# A nanobody against a rhodanese-like protein from Rubinisphaera

A phenylalanine on one strand of this rhodanese-like protein from Rubinisphaera is the only aromatic residue in the site the nanobody covers. Around it lie aliphatic side chains, a helix ending in asparagine and an acidic loop. The structures here are computed, as is the direction of every change in binding, and no measurement has confirmed them.

Target sequence, possibly one domain of the protein: MQTINRQQARELIDNEPDLAVVEVLNQEEYADFHLPRAEHVPYGDQFDQQIEQKFSDKTRPMLVYCKNTECPASDKAASRLDELGYRSVFDYEAGKVDWKEAGLPVER

Starting nanobody: QVQLQESGGGLVQPGGSLRLSCAASGDTSSISRVGWYRQSPGKQRELVATIFIANLTSHVYSVKGRFTISRENAKNAWYLQMNSLKPEDTGVYYCHAVGRNGPSSWGQGTQVTVSS

Predicted starting complex, target first:
């Protein structure tokens, strides 16, 4: 897995049509706002099963994020995706608050 | 449309090196990523390495540390440097280009044979 910044995350979202964008926070956070194209898979006991059911093609590029730099969930999720055999895993460490504060579009 | 031409394959002894090249022509500005795939005898084509538009790269575990994907924007070319080659690396290597609007293109492939 690789830690990426906001510009790299934006370039992947804008340019990779098969990119899986995954928010690993709880449902309330996801419903509040999320990145464009984001799907919700909370990090926790069910993460492995839900990820493999939803994204069975492990050659798809994967972008994971959580709330901000103090949230450990996206780093843990990215490491777990590597262990599960996903080929290209990106951790947007600054998270969705950084994205929104930069004025980039969000979905609700 | 994008056309891709691979080159640089050949016969090499175990422990040796090869550099594969993928040259693109046509609408090359639409390319968002390039991947190298290989097809070993009796197996399905597998992804080996990928390079994305922001120079982000990935490699499969079995080639990590031995293979390096890179690009040269001025030549619309991508490279796979293959070091410490093993007999299991034998196969036909294909470059694959994905466009930002979804269309993809494959090259015709180049044979790599690692044998003593």
């Amino acid at each position: 897995m690789q830690t990426i910044n906001r510009q790299q995350a934006r370039e992947l979202i804008d340019n990779e049509p098969d990119l899986a964008v995954v928010e690993v926070l709880n449902q309330e956070e996801y419903a509040d706002f999320h990145l464009p194209r984001a799907e919700h898979v909370p990090y926790g006991d069910q993460f492995d099963q839900q990820i493999e059911q939803k994204f069975s093609d492990k050659t798809r590029p994967m972008l994971v994020y959580c709330k901000n730099t103090e949230c450990p969930a996206s780093d843990k999720a990215a490491s777990r995706l590597d262990e599960l055999g996903y080929r290209s895993v990106f951790d947007y460490e600054a998270g969705k608050v950084d994205w929104k504060e930069a004025g980039l579009p969000v979905e609700r | 449309q994008v056309q891709l031409q691979e080159s640089g394959g050949g016969l090499v002894q175990p422990g040796g090196s090869l550099r594969l090249s993928c040259a693109a022509s046509g609408d090359t500005s639409s390319i968002s990523r390039v991947g190298w795939y290989r097809q070993s005898p009796g197996k399905q084509r597998e992804l080996v390495a990928t390079i994305f538009i922001a120079n982000l790269t990935s490699h499969v575990y079995s080639v990590k540390g031995r293979f390096t994907i890179s690009r040269e924007n001025a030549k619309n070319a991508w490279y796979l440097q293959m070091n410490s080659l093993k007999p299991e690396d034998t196969g036909v290597y294909y470059c694959h280009a994905v466009g930002r609007n979804g269309p993809s293109s494959w090259g015709q492939g180049t044979q790599v044979t690692v044998s003593s």

Both chains are numbered sequentially, without an antibody numbering scheme. At the start, the binder's CDR2 covers the target's Phe90 and Leu12, CDR1 meets the acidic loop, and CDR3 reaches Asn15. Framework residue Leu47 rests on target Thr59 and Arg87, while the backbone of binder Thr57 hydrogen-bonds to target Gln2. Each round makes one or more swaps in the best nanobody so far, the incumbent.

## Round 1: Ser32Lys

Ser32Lys is predicted to destabilize the complex severely. In CDR1, serine lies against target Asn15 and hydrogen-bonds to its backbone and to Glu16. Lysine might seem suited to an acidic neighbor, but the variant has no reliable placement, perhaps because the long side chain lacks room.

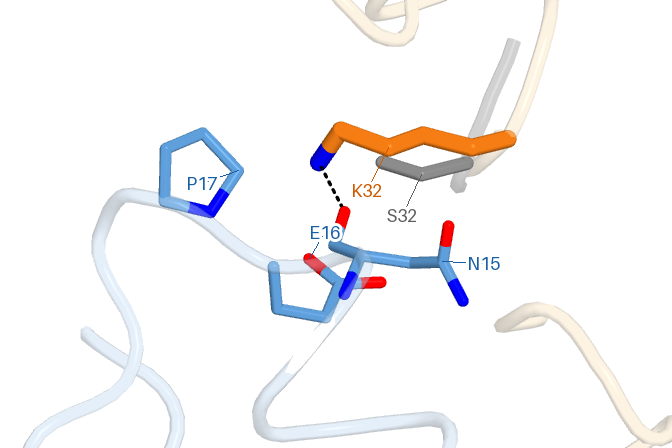
Ser32Lys near target Asn15, Glu16 and Pro17, with the old side chain gray, the new one orange and target residues blue. The close-ups each come from a single predicted structure, whose polar contacts are dashed; a bond that most other predictions lack is treated as absent in the text.

## Round 2: Arg100Leu

Arg100Leu comes out behind in the prediction. The CDR3 arginine touches target Asn15 and hydrogen-bonds to it, whereas leucine can offer only the contact. Binder Ser32 also loses its hold on Asn15, suggesting that the swap disturbs both loops around this polar residue.

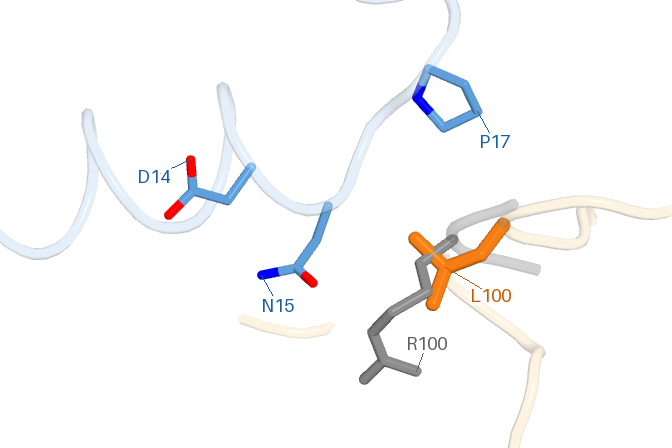
Arg100Leu near target Asp14, Asn15 and Pro17.

## Round 3: Phe52Asp

Phe52Asp scores far below the incumbent. The CDR2 ring sits among target Leu12, Glu16, Pro61, Ser88 and Phe90, and with aspartate no dependable complex emerges. The likely cost is twofold: a largely nonpolar surface loses its cover, and a negative charge arrives beside Glu16.

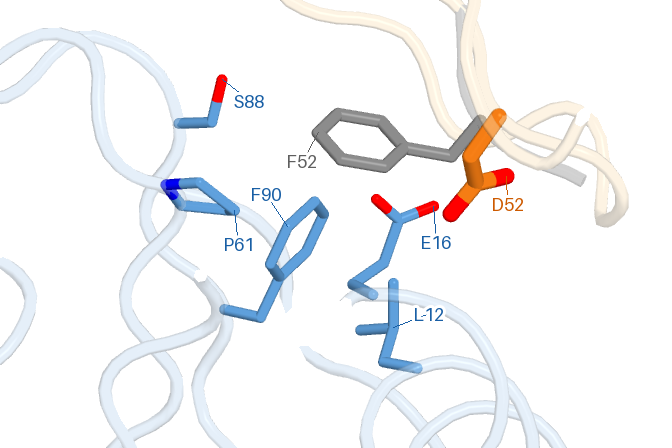
Phe52Asp, laid onto the earlier pose, with target Leu12, Glu16, Pro61, Ser88 and Phe90.

## Round 4: Arg33Phe, Phe52Leu, Ala54Met and Ser58Leu

With Arg33Phe, Phe52Leu, Ala54Met and Ser58Leu, the modelled interaction gets much weaker. The swaps remove Arg33's salt bridges to target Glu16 and Asp18, the ring at 52 and Ser58's hydrogen bond to target Ser88, while enlarging the residue beside target Glu11. The binding mode becomes uncertain, and no single swap can be blamed.

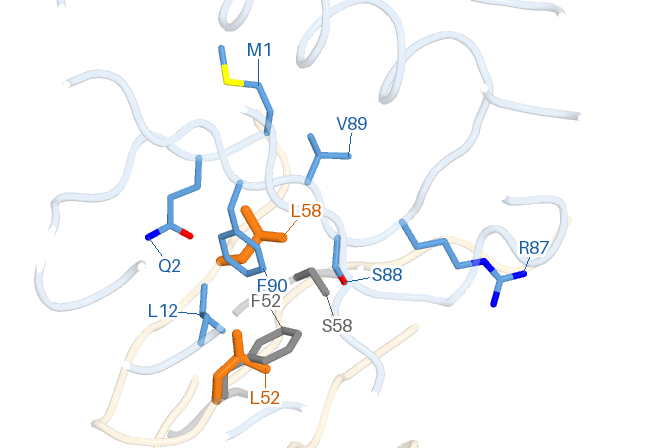
Phe52Leu and Ser58Leu near target Gln2, Leu12, Arg87, Ser88 and Phe90.

## Round 5: Ser32Leu, Ala54Asn, Leu56Pro and Gly99Ile

The variant carrying Ser32Leu, Ala54Asn, Leu56Pro and Gly99Ile is expected to be a far weaker binder. In the incumbent, Leu56 of CDR2 covers target Ile4, Gln8, Leu12 and Phe90. Proline may shorten that reach and constrain the loop, and leucine may crowd position 32, but without a trustworthy pose these remain guesses.

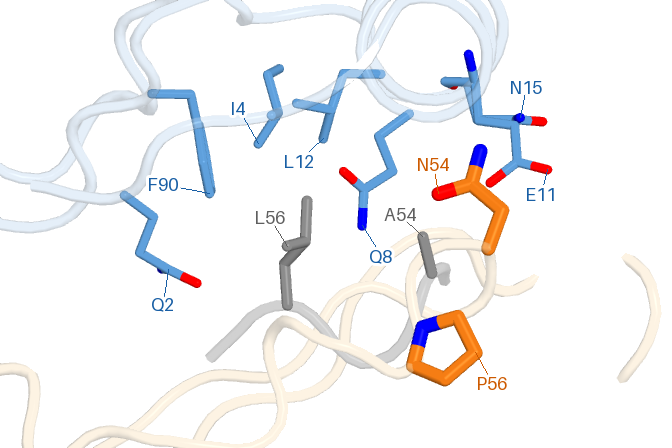
Leu56Pro and Ala54Asn, laid onto the earlier pose, with target Ile4, Gln8, Glu11, Leu12 and Phe90.

## Round 6: Phe52Ile, Leu56Gln, Arg100Leu and Gly102Ala

Together, Phe52Ile, Leu56Gln, Arg100Leu and Gly102Ala fall far behind in the prediction. No convincing arrangement is found. Both binder residues covering target Leu12 and Phe90 change, one shrinking and the other turning polar, which plausibly spoils the packing. Arg100Leu is already unfavorable alone, and Gly102 only grazes target Pro17. The starting design remains the incumbent.

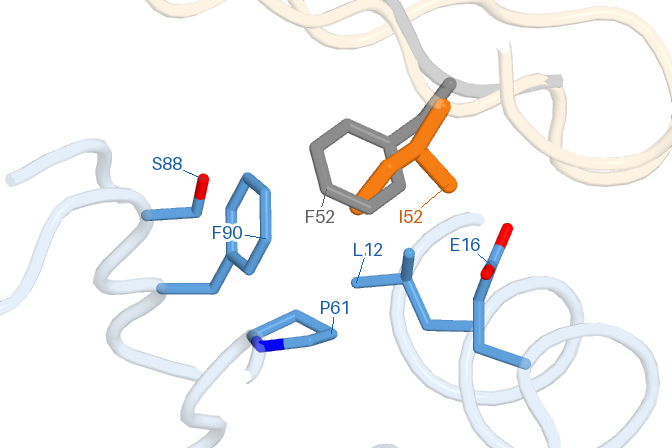
Phe52Ile, laid onto the earlier pose, with target Leu12, Glu16, Pro61, Ser88 and Phe90.

## Round 7: Ala54Gly

Ala54Gly is predicted to stabilize the complex greatly. Alanine in CDR2 rests against target Glu11, which glycine hardly reaches, so direct contact does not explain the gain. Glycine permits more backbone conformations and may let the loop settle differently. This variant becomes the incumbent.

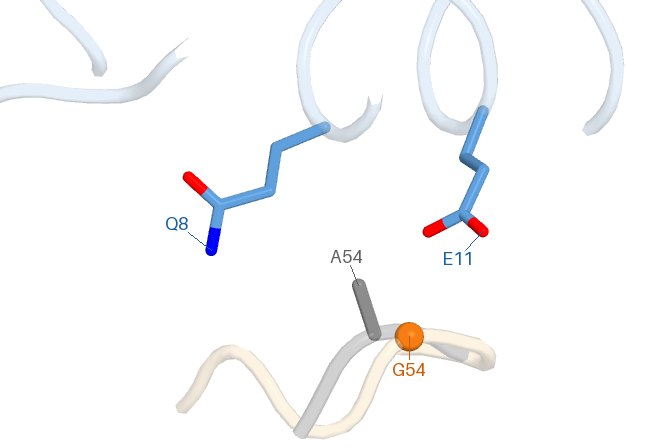
Ala54Gly near target Gln8 and Glu11.

## Round 8: Ser32Lys

Ser32Lys, now alongside Gly54, scores far below the incumbent. Serine's hydrogen bonds to target Asn15 and Glu16 are again given up, and the pose is again unreliable. The altered CDR2 apparently makes no room for lysine in CDR1.

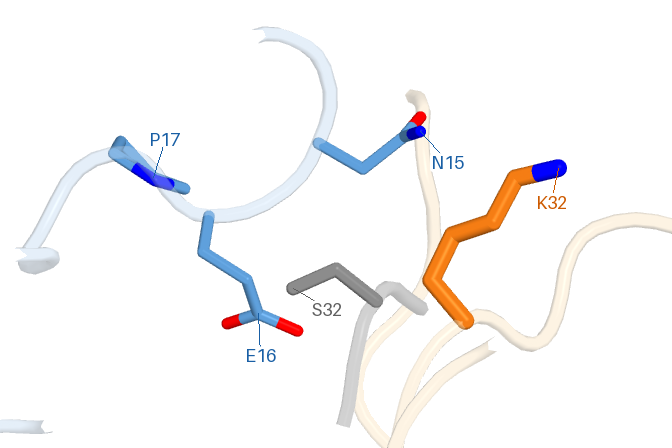
Ser32Lys near target Asn15, Glu16 and Pro17.

## Round 9: Arg33Ile

Arg33Ile is expected to make a much weaker binder. The CDR1 arginine lies along target Glu16 and Pro61 and pairs its charge with both Glu16 and Asp18. Isoleucine is short and uncharged, and the variant finds no clear footing, probably because those carboxylates lose their partner.

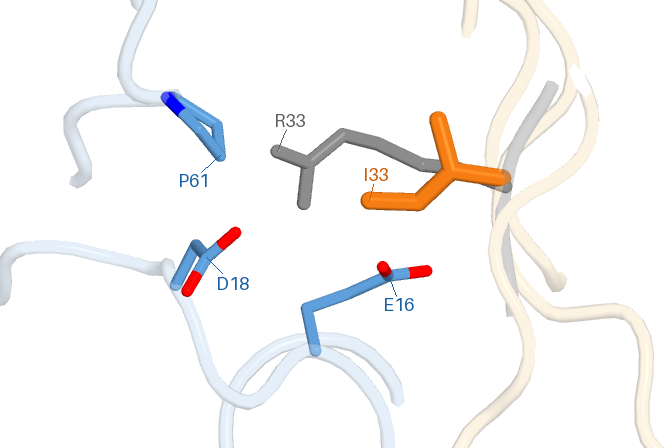
Arg33Ile near target Glu16, Asp18 and Pro61.

## Round 10: Arg33Ser, Ser58Thr, Val98Gln and Arg100Lys

The combination of Arg33Ser, Ser58Thr, Val98Gln and Arg100Lys is predicted to destabilize the complex sharply. The nanobody adopts a different pose. Ser33 hydrogen-bonds to target Gln8, and Thr58 leaves target Arg87 and Ser88 for Asn15. Position 98 trades target Pro17 for Asn5 and Gln8, while Lys100 has no lasting contact. The new hydrogen bonds do not compensate, and losing Arg33's salt bridges is a plausible, though unisolated, cause.

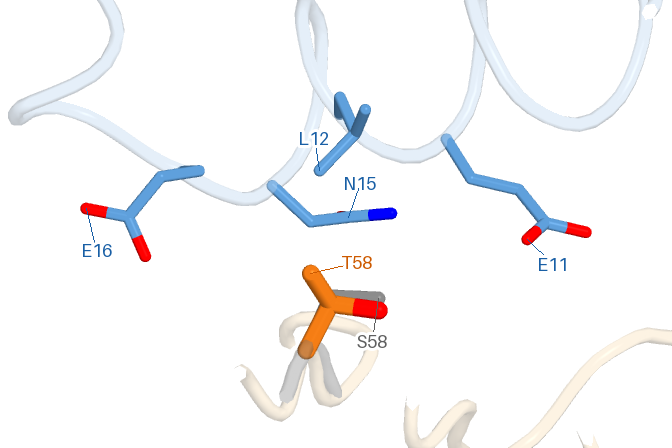
Ser58Thr, with the old binder laid onto the new pose, near target Glu11, Leu12, Asn15 and Glu16.

## Round 11: Gly54Thr

Gly54Thr scores about level with the incumbent. Threonine restores contact with target Glu11, while binder Leu56 loses contact with target Gln8. Since a side chain larger than alanine matches glycine, neither smallness nor flexibility fully accounts for round 7. Gly54 stays.

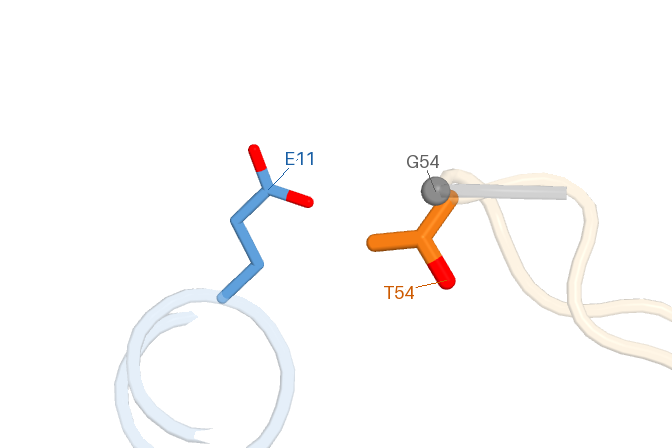
Gly54Thr beside target Glu11.

## Round 12: Arg33His

With Arg33His, the modelled interaction gets far weaker. Histidine touches and hydrogen-bonds to target Glu16, but both salt bridges and the Pro61 contact disappear, and binder Ser32 lets go of target Asn15. A shorter, mostly neutral ring seems unable to replace a cation spanning two carboxylates.

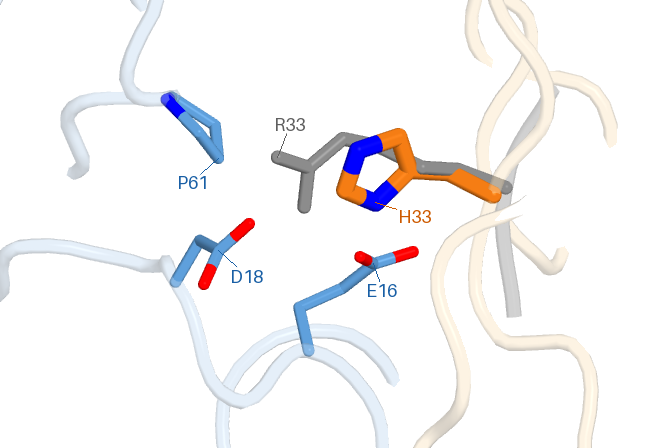
Arg33His near target Glu16, Asp18 and Pro61.

## Round 13: Arg100Lys

Arg100Lys leaves the prediction essentially unchanged. In this incumbent, arginine touches target Asn15 without its original hydrogen bond, and lysine merely brushes Asn15 and Pro17. With little to lose, another long cation apparently serves as well. Arg100 is retained.

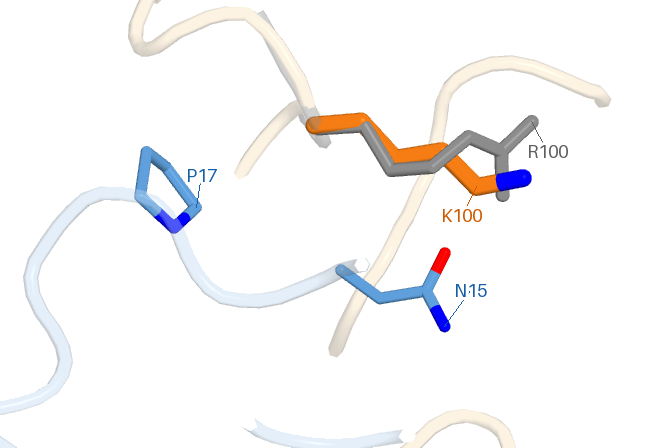
Arg100Lys near target Asn15 and Pro17.

## Round 14: Gly99Met

Gly99Met comes out ahead in the prediction. Both the old and new CDR3 residues only skim target Pro17, and binder Ser32 loses its hydrogen bond to the backbone of target Asn15. These contacts do not explain the improvement, which may arise within the loop itself. Met99 joins Gly54 in the new incumbent.

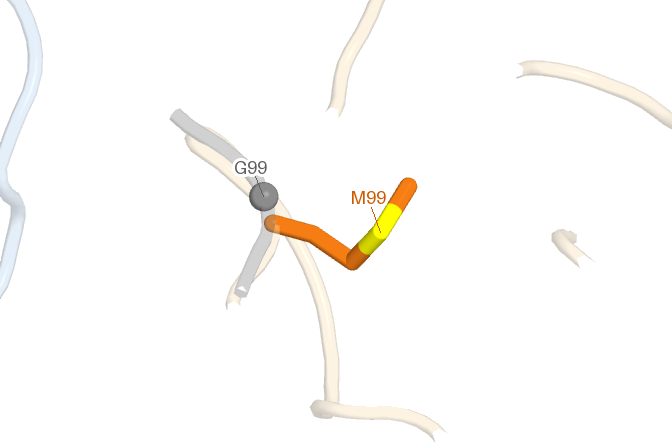
Gly99Met, with no target residue close enough to be drawn.

## Round 15: Ser58Thr

Ser58Thr has no clear effect on predicted stability. Threonine preserves CDR2's contact and hydrogen bond with target Ser88 but lacks serine's bond to the backbone of target Arg87. That second bond appears dispensable, and the incumbent stands.

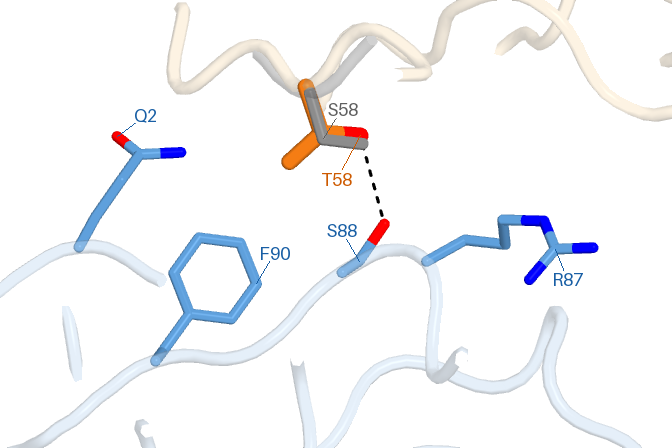
Ser58Thr near target Gln2, Arg87, Ser88 and Phe90.

## Round 16: Arg100Lys

Arg100Lys, now next to Met99, again scores on a par with the incumbent. Arginine's contact with target Asn15 gives way to a faint touch on Asn15 and Pro17, as expected of a peripheral position. The swap is not adopted.

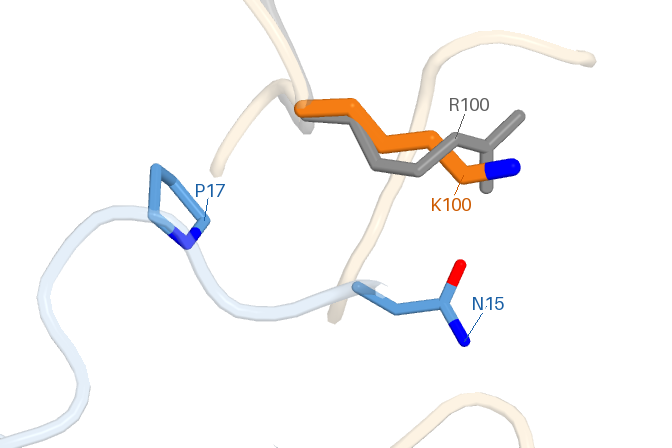
Arg100Lys near target Asn15 and Pro17.

## Round 17: Ser32Ala, Asn55Gly, Ser58Thr and Arg100Lys

With Ser32Ala, Asn55Gly, Ser58Thr and Arg100Lys, the nanobody is expected to be a stronger binder. Ala32 gives up the hydrogen bond to target Glu16 and sits lightly by Asn15, Glu16 and Pro17. Position 55 has no persistent target contact before or after. Thr58 again drops the bond to target Arg87, keeps the one to Ser88 and now also meets Phe90, while Lys100 stays marginal. The swaps at 58 and 100 are each neutral alone, so the gain may come from the other two or from the combination. All four are kept.

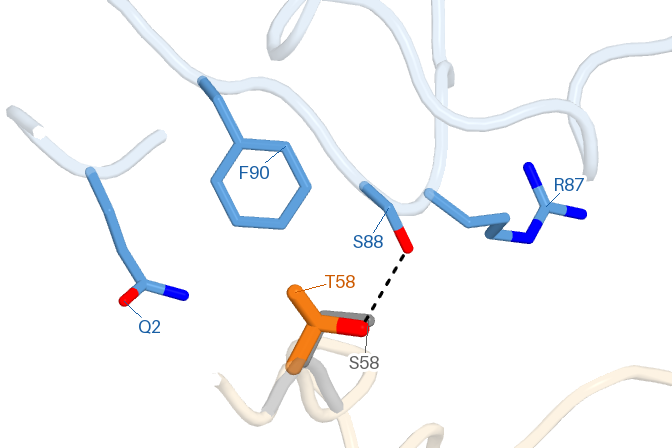
Ser58Thr near target Gln2, Arg87, Ser88 and Phe90.

## What the target asks of a binder

The best design carries Ser32Ala, Ala54Gly, Asn55Gly, Ser58Thr, Gly99Met and Arg100Lys. It scores far above the start, with a confidently modelled interface.

Final nanobody: QVQLQESGGGLVQPGGSLRLSCAASGDTSSIARVGWYRQSPGKQRELVATIFIGGLTTHVYSVKGRFTISRENAKNAWYLQMNSLKPEDTGVYYCHAVMKNGPSSWGQGTQVTVSS

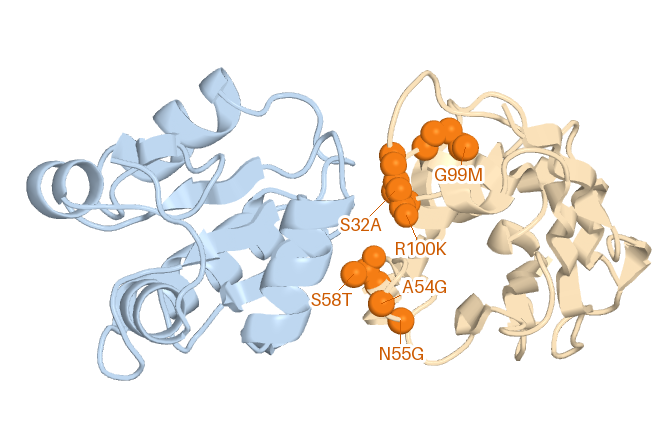
The whole final complex, with the target pale blue, the binder pale orange and side chains that differ from the start as orange spheres.

The predictions favor a hydrophobic core over the target's Leu12 and Phe90, supplied by binder Phe52 and Leu56, although Leu56 is never varied alone. They favor arginine at binder position 33, facing target Glu16 and Asp18, and a small hydroxyl side chain at 58, facing target Ser88. Binder Leu47, Ile53, Thr57 and Val98 complete the interface, with no swap isolating their contributions.

Around this core, the predictions favor a small residue at 32, glycine or threonine over alanine at 54, methionine over glycine at 99, and arginine or lysine at 100. They argue against lysine at 32, an acid at 52, leucine at 100 and giving up Arg33's salt bridges. The predicted gains come with the core intact, from swaps at its edges that add little direct contact.